# Redesigning a minibinder for a GntR family regulator

The target was a GntR family transcriptional regulator from Mycoplasmopsis felis.

Target sequence: MRSIVVSAYQKLESIGAIYSISKRGHFVAENFHNLIKPIPFMLDVDRIFSNEVTSIKPNWFQEKNIIFVNGFRTFEKQLEKKGQIIGQAEIYISLKVVDLYEPLNLNKPLVASLNDRKALKNIVYELKYEKCSKLNDELLVVITFWGYDNDSVSIAGKYYIKPEFFKFYHQEFSLNH

Starting binder: MILAIDDEYEDDGRTHIDATVTFGDEIATLYIVWDGDDLRELEIEYESEPTDEMRLQVVIATPFANFARLYLV

Folding the sequences together gives this model.
Amino acid sequence: MRSIVVSAYQKLESIGAIYSISKRGHFVAENFHNLIKPIPFMLDVDRIFSNEVTSIKPNWFQEKNIIFVNGFRTFEKQLEKKGQIIGQAEIYISLKVVDLYEPLNLNKPLVASLNDRKALKNIVYELKYEKCSKLNDELLVVITFWGYDNDSVSIAGKYYIKPEFFKFYHQEFSLNH
Amino acid sequence: MILAIDDEYEDDGRTHIDATVTFGDEIATLYIVWDGDDLRELEIEYESEPTDEMRLQVVIATPFANFARLYLV
């Protein structure tokens, strides 16, 4: 099949993603300081507070077809910068993966804990810039995710972040101006 | 956009990510190799001729895949 991959790579270069590509895509970027990875996504946060909470199933589970067969444990995160809450998250972990009363290390990403248990085979992220009522802002970066073990949903969650603290720097646009 | 991480594995100190990007009715498959924060390889297979909007989603999705696995949950 003649690949349309070459055309897509050329577009990546034209919008400031500085990659030189070949027929099979093995290359090193020639202009490293313009490579998007140093600052393409930056979560500008000083501290994250994590707490386990009790919650009911949120409405968006139905929209994403998320079903926790044996129930779930819920964790809430607050993202803080210079004493201000600039983001928050809700995270749900399947009771198939963790026990109801088992202590969990909230000081590291819960996805990493699931990887250690081989309880996460794949994960899906939805990235949107949406108007919502969280954090007293009109527009937020909203990241919804859900992941599966071999059989069923093992983790799901939603992040809400003020755009000025979640930056993507690119020649053609910014999630945060 | 929707970014599905279909597979992730380590090989020789590099992270390999197989992902699917969906934007509206457009779909692309990405084969990405990261060496830490360095993008070493990117191969993109579009299911149909991509719009400019879809090409932009792929540009966003590629670094986001690495960011999400390192810094989100």

Every structure and outcome here is a model's prediction, untested at the bench.

## Mutant 1

The starting binder, the initial reference, received A to V at position 4, I to L at position 5 and E to N at position 43. It ranked about the same, so none was kept. V4 still rested on target V124. L5 preserved a backbone hydrogen bond to target I123 but stopped packing against it, while N43 gained a hydrogen bond to target N31. Gains and losses may have cancelled.

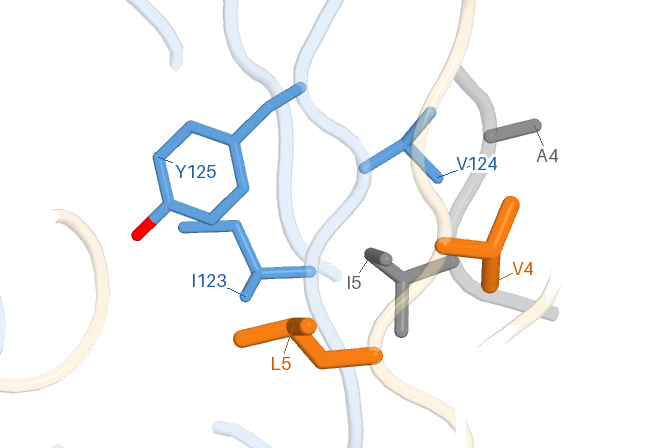
I to L at position 5 and A to V at position 4, with old side chains gray, new ones orange, and target I123, V124 and Y125 blue. The close-ups each come from a single predicted structure, whose polar contacts are dashed; the discussion ignores those that don't recur across predictions.

## Mutant 2

Combining M to L at position 1 with A to V at position 68 ranked worse. Both positions kept their partners, target L127 and Y125 respectively, although the binder shifted. Branched valine may suit the helix less well than alanine, but the contacts offered no clear explanation.

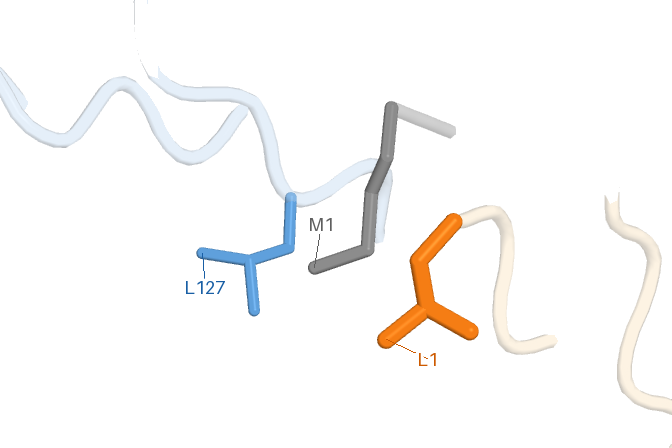
M to L at position 1, beside target L127.

## Mutant 3

With L to Q at position 3, I to T at position 5 and R to F at position 55, the design ranked far worse. It could no longer be placed reliably on the target. Binder L3 and I5 had formed backbone hydrogen bonds with target Y125 and I123, so polar replacements may have unsettled this strand pairing. Binder R55 had lacked a consistent partner.

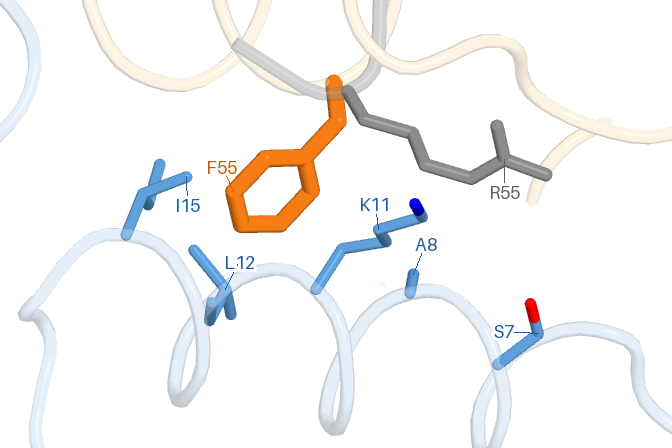
R to F at position 55, overlaid on the reference pose near target A8, K11, L12 and I15.

## Mutant 4

This mutant carried E to W at position 45, I to V at position 60 and V to K at position 73. It ranked roughly level with the reference and was set aside. W45 gained packing and a hydrogen bond with target H26, and V60 reached target F168 as well as F41. K73 kept target V111 but lost F145, possibly offsetting those additions.

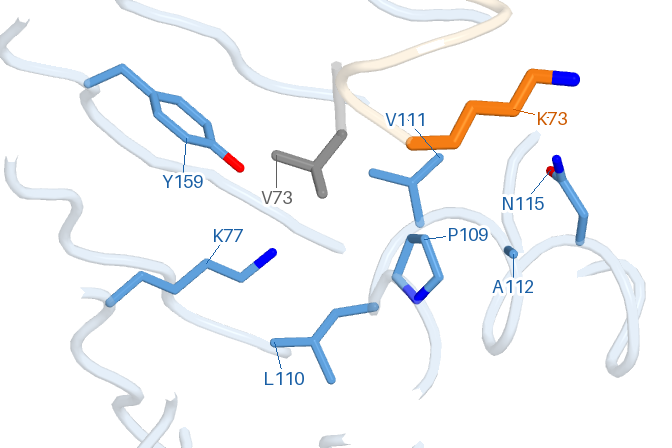
V to K at position 73, near target P109, L110, V111 and Y159.

## Mutant 5

L to T at position 3, together with E to Q at position 41, ranked worse. The binding arrangement became uncertain. Binder E41 had made no lasting contact, whereas L3 had paired with target Y125, making the loss of leucine the likelier cause.

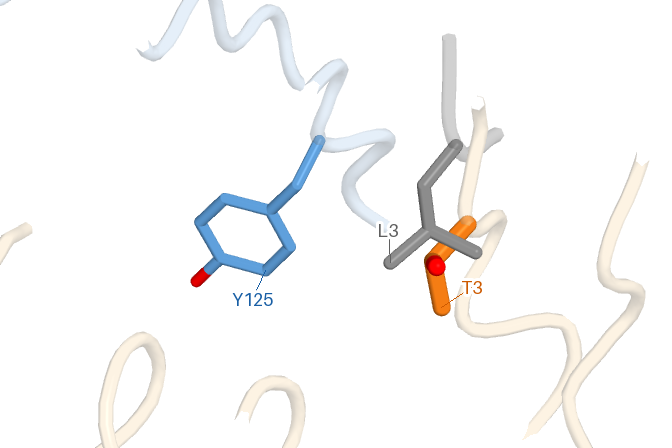
L to T at position 3, beside target Y125.

## Mutant 6

A single substitution, L to K at position 70, ranked better and became the reference. The leucine, on the binder's helix, had no stable target contact, and the lysine only grazed target P109 in a shifted pose. A charged side chain may suit a solvent-facing spot, but that faint contact hardly explained the gain.

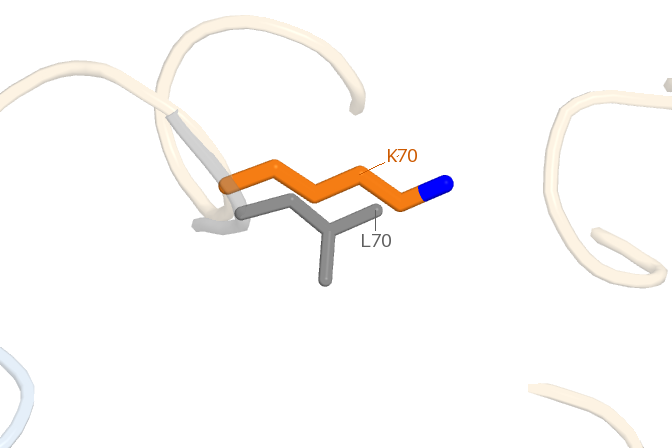
L to K at position 70, with no target residue near enough to draw.

## Mutant 7

Changing V to P at position 59 made the design rank far worse. Neither residue consistently touched the target here, but the binder moved and its L42 lost packing against target F32. Proline cannot donate a backbone hydrogen bond, so it plausibly distorted the helix, with effects elsewhere in the interface.

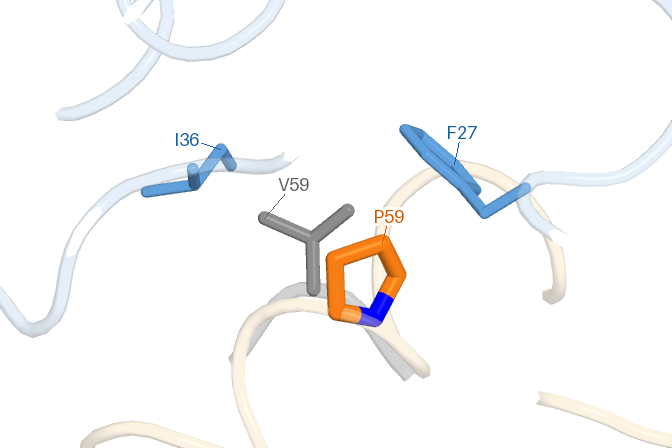
V to P at position 59, with the reference overlaid on the new pose near target F27 and I36.

## Mutant 8

The combination of D to W at position 37, R to W at position 40 and E to N at position 43 ranked worse. W37 merely brushed target P38, as the aspartate had, and P40. Binder positions 40 and 43 remained unengaged, while binder I60 lost target F41. The added aromatic bulk apparently found nowhere useful to settle.

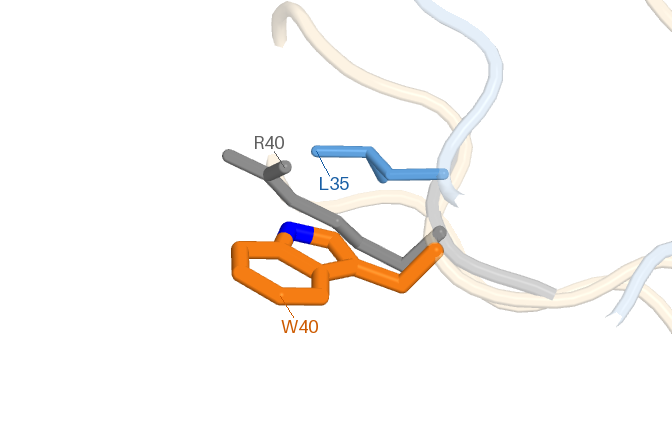
R to W at position 40, with the reference overlaid on the new pose near target L35.

## Mutant 9

A to E at position 4, R to H at position 40 and A to V at position 68 together ranked far worse. Positions 4 and 68 still met target V124 and Y125, and position 40 still had no partner, but binder L72 came away from target I143. Glutamate beside a nonpolar valine, or crowding at position 68, could have contributed.

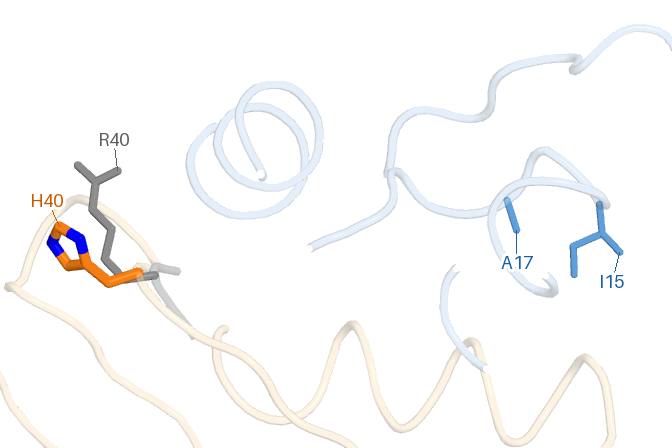
R to H at position 40, near target I15 and A17.

## Mutant 10

Pairing L to T at position 3 with A to T at position 4 ranked far worse. The original residues had lain along target Y125 and V124, but the mutant had no dependable placement. Threonine generally suits strands, which suggests that this stretch needed hydrophobic character as well.

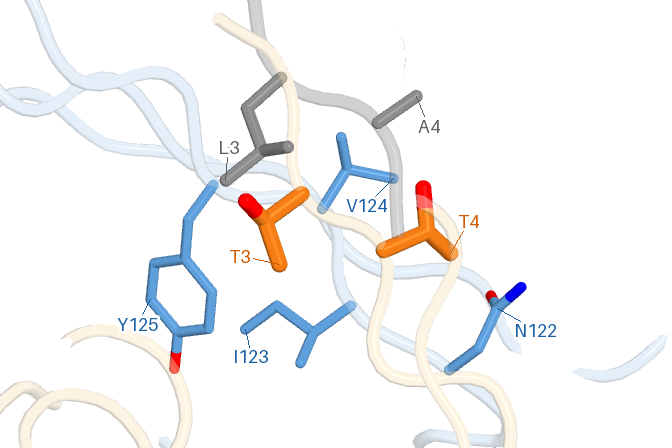
L to T at position 3 and A to T at position 4, alongside target N122 through Y125.

## Mutant 11

After E to S at position 43, P to F at position 50 and P to W at position 63, the binder ranked far worse. On the helix, P63 had sat against target P40 and F41; W63 instead met I36, K37, P38 and F168. S43 skimmed target H26, and F50 found no partner. The large indole may have pushed the helix into a poorer position despite its new contacts.

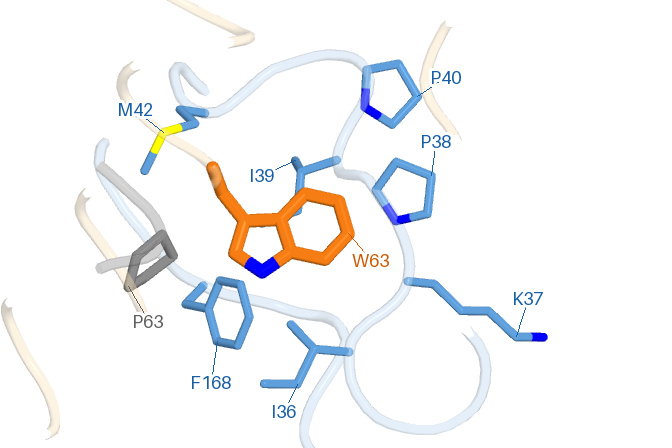
P to W at position 63, among target I36 through P40, M42 and F168.

## Mutant 12

Here the substitutions were L to V at position 3, Y to F at position 46 and F to L at position 64. The mutant ranked far worse, with no trustworthy docking. Binder F64 had nestled among target F41, Y125, I143 and F166, a patch leucine might underfill, while Y46 had only grazed target F27. Losing L3 could equally have been responsible.

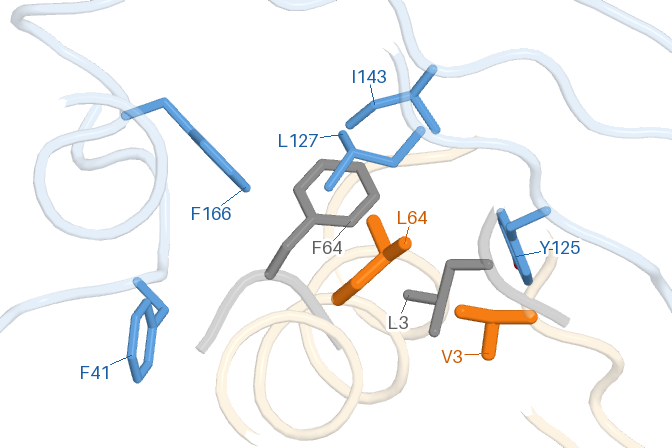
F to L at position 64 and L to V at position 3, with target F41, Y125, L127, I143 and F166.

## Mutant 13

A mutant with I to M at position 44, F to S at position 64 and F to V at position 67 ranked far worse. Its position on the target was unresolved. Binder I44 had lightly touched target F27 through A29, while both phenylalanines had pressed against target F41 and F166. Removing their rings probably stripped away central hydrophobic packing.

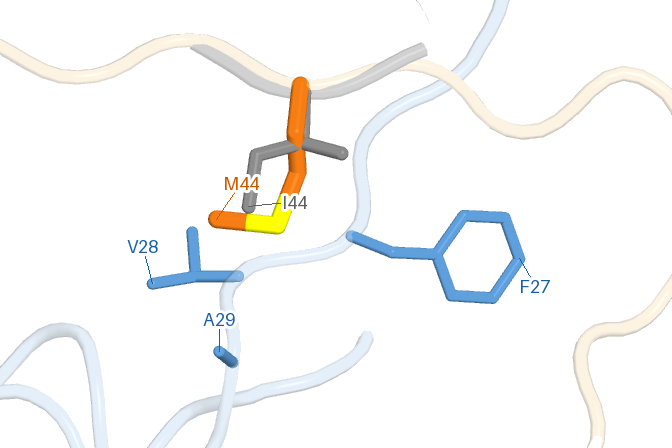
I to M at position 44, overlaid on the reference pose beside target F27, V28 and A29.

## Mutant 14

L to M at position 39 plus V to E at position 73 ranked worse. M39 kept target L35 and added P38. However, E73 lost the valine's backbone hydrogen bond to target L110 and its packing with V111, F145 and I155, only skimming P109 and V111. That greasy patch likely disfavored a carboxylate side chain.

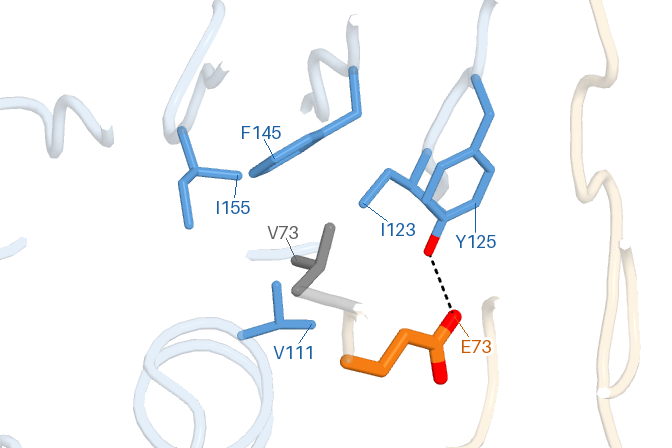
V to E at position 73, near target V111, F145 and I155.

## Mutant 15

T to I at position 22, E to T at position 45 and P to G at position 63 together ranked better, and all were carried forward. I22, like the threonine, had no steady target partner. T45 traded a glancing contact with target R24 for one with I21. G63 gave up packing on target P40 and F41, just brushing I39 and F41. The benefit may have come from strand-friendly residues or a more relaxed helix, but no substitution was isolated.

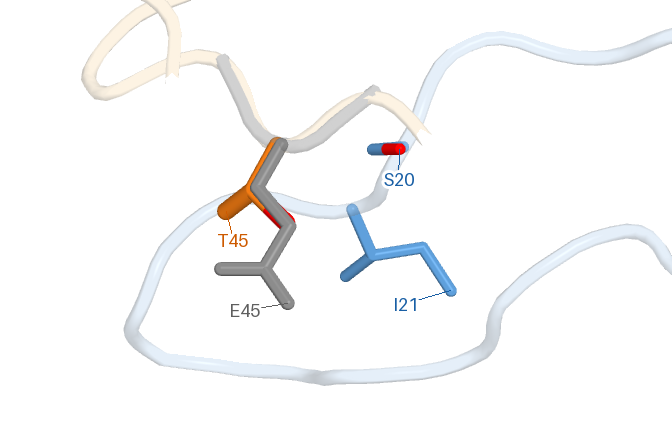
E to T at position 45, with the previous reference overlaid on the new pose near target S20 and I21.

## Mutant 16

With M to R at position 1 and R to Y at position 40, the design ranked far worse. No convincing complex emerged. Binder M1 had packed against and hydrogen-bonded to target L127, and in this reference R40 had paired backbones with target N34. Either strand contact could have been disrupted.

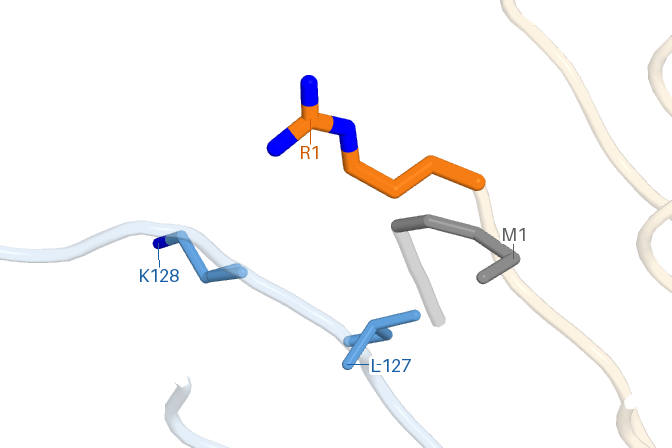
M to R at position 1, beside target L127 and K128.

## Mutant 17

Introducing A to T at position 4, R to S at position 40 and E to D at position 47 gave a mutant that ranked worse. T4 sat more closely against target V124, but S40 lost the backbone bond to target N34, and D47 lost a faint contact with target K23. Binder R55 also left target Y9. Weakened strand pairing was one plausible cause.

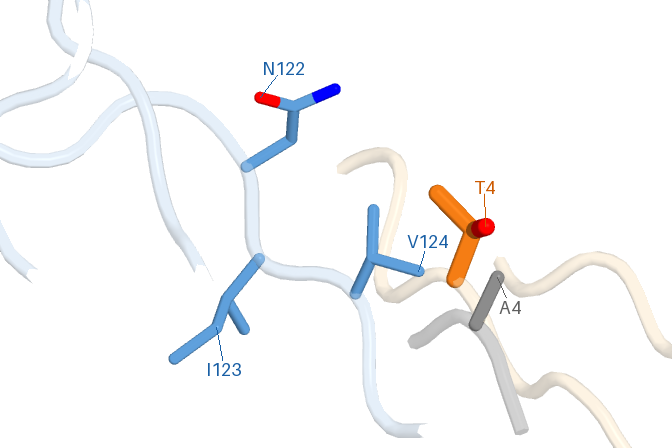
A to T at position 4, alongside target N122, I123 and V124.

## Mutant 18

E to D at position 47 with V to E at position 59 ranked better and became the reference. Where E47 had grazed target K23, D47 packed against target R24 and formed a salt bridge with it. Position 59 moved from target Y9 to I39. As the pose shifted, binder D6 and I27 gained target K11 and L12, while R55 lost Y9. The salt bridge may have helped, but D47 had not formed it in mutant 17, so its value probably depended on context.

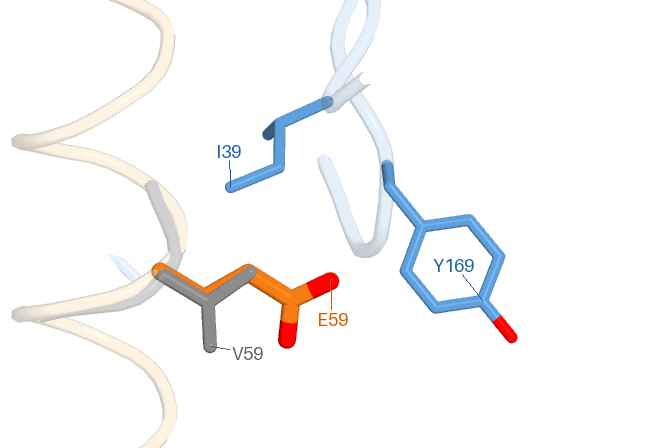
V to E at position 59, with the previous reference overlaid on the new pose near target I39 and Y169.

## What the predictions favor

The best design was mutant 18, which ranked far better than the start and had a confidently predicted interface. It carried K70 from mutant 6, I22, T45 and G63 from mutant 15, and its own D47 and E59.

Final binder: MILAIDDEYEDDGRTHIDATVIFGDEIATLYIVWDGDDLRELEITYDSEPTDEMRLQVEIATGFANFARKYLV

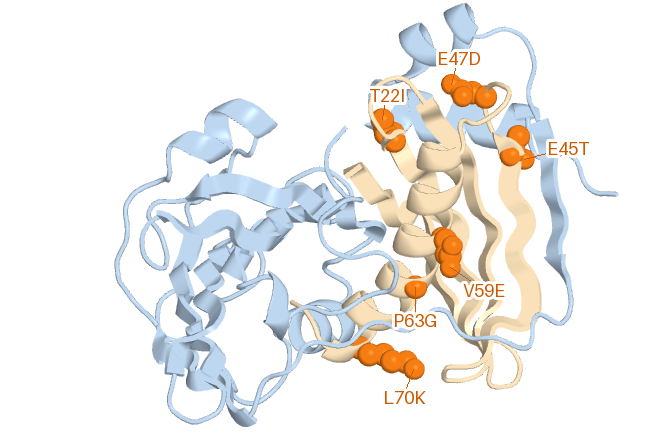
The final complex, with the target pale blue, the binder pale orange and side chains that differ from the start as orange spheres.

The predictions favor a binder that pairs backbones along two target stretches: binder positions 1, 3 and 5 with target L127, Y125 and I123, and the even positions from 40 to 48 with target N34 back to H26. Hydrophobic residues appear to suit the first strand. Every mutant replacing binder L3 or R40 ranked worse, although each included other substitutions.

On the binder's helix, they favor aromatic F64 and F67 against target F41 and F166, supported by a nonpolar residue at 60 and a small one at 68. Hydrophobic L72 and V73 suit the target surface around V111, I143 and F145. Charged residues fit where they find a partner, as binder D47 did with target R24 and binder R55 with target E30, or sit at the margin, like K70.

They argue against proline at binder position 59 and, less certainly because the substitutions came in groups, against polar residues at 3, a bulky ring at 63, smaller side chains at 64 and 67, and glutamate at 73.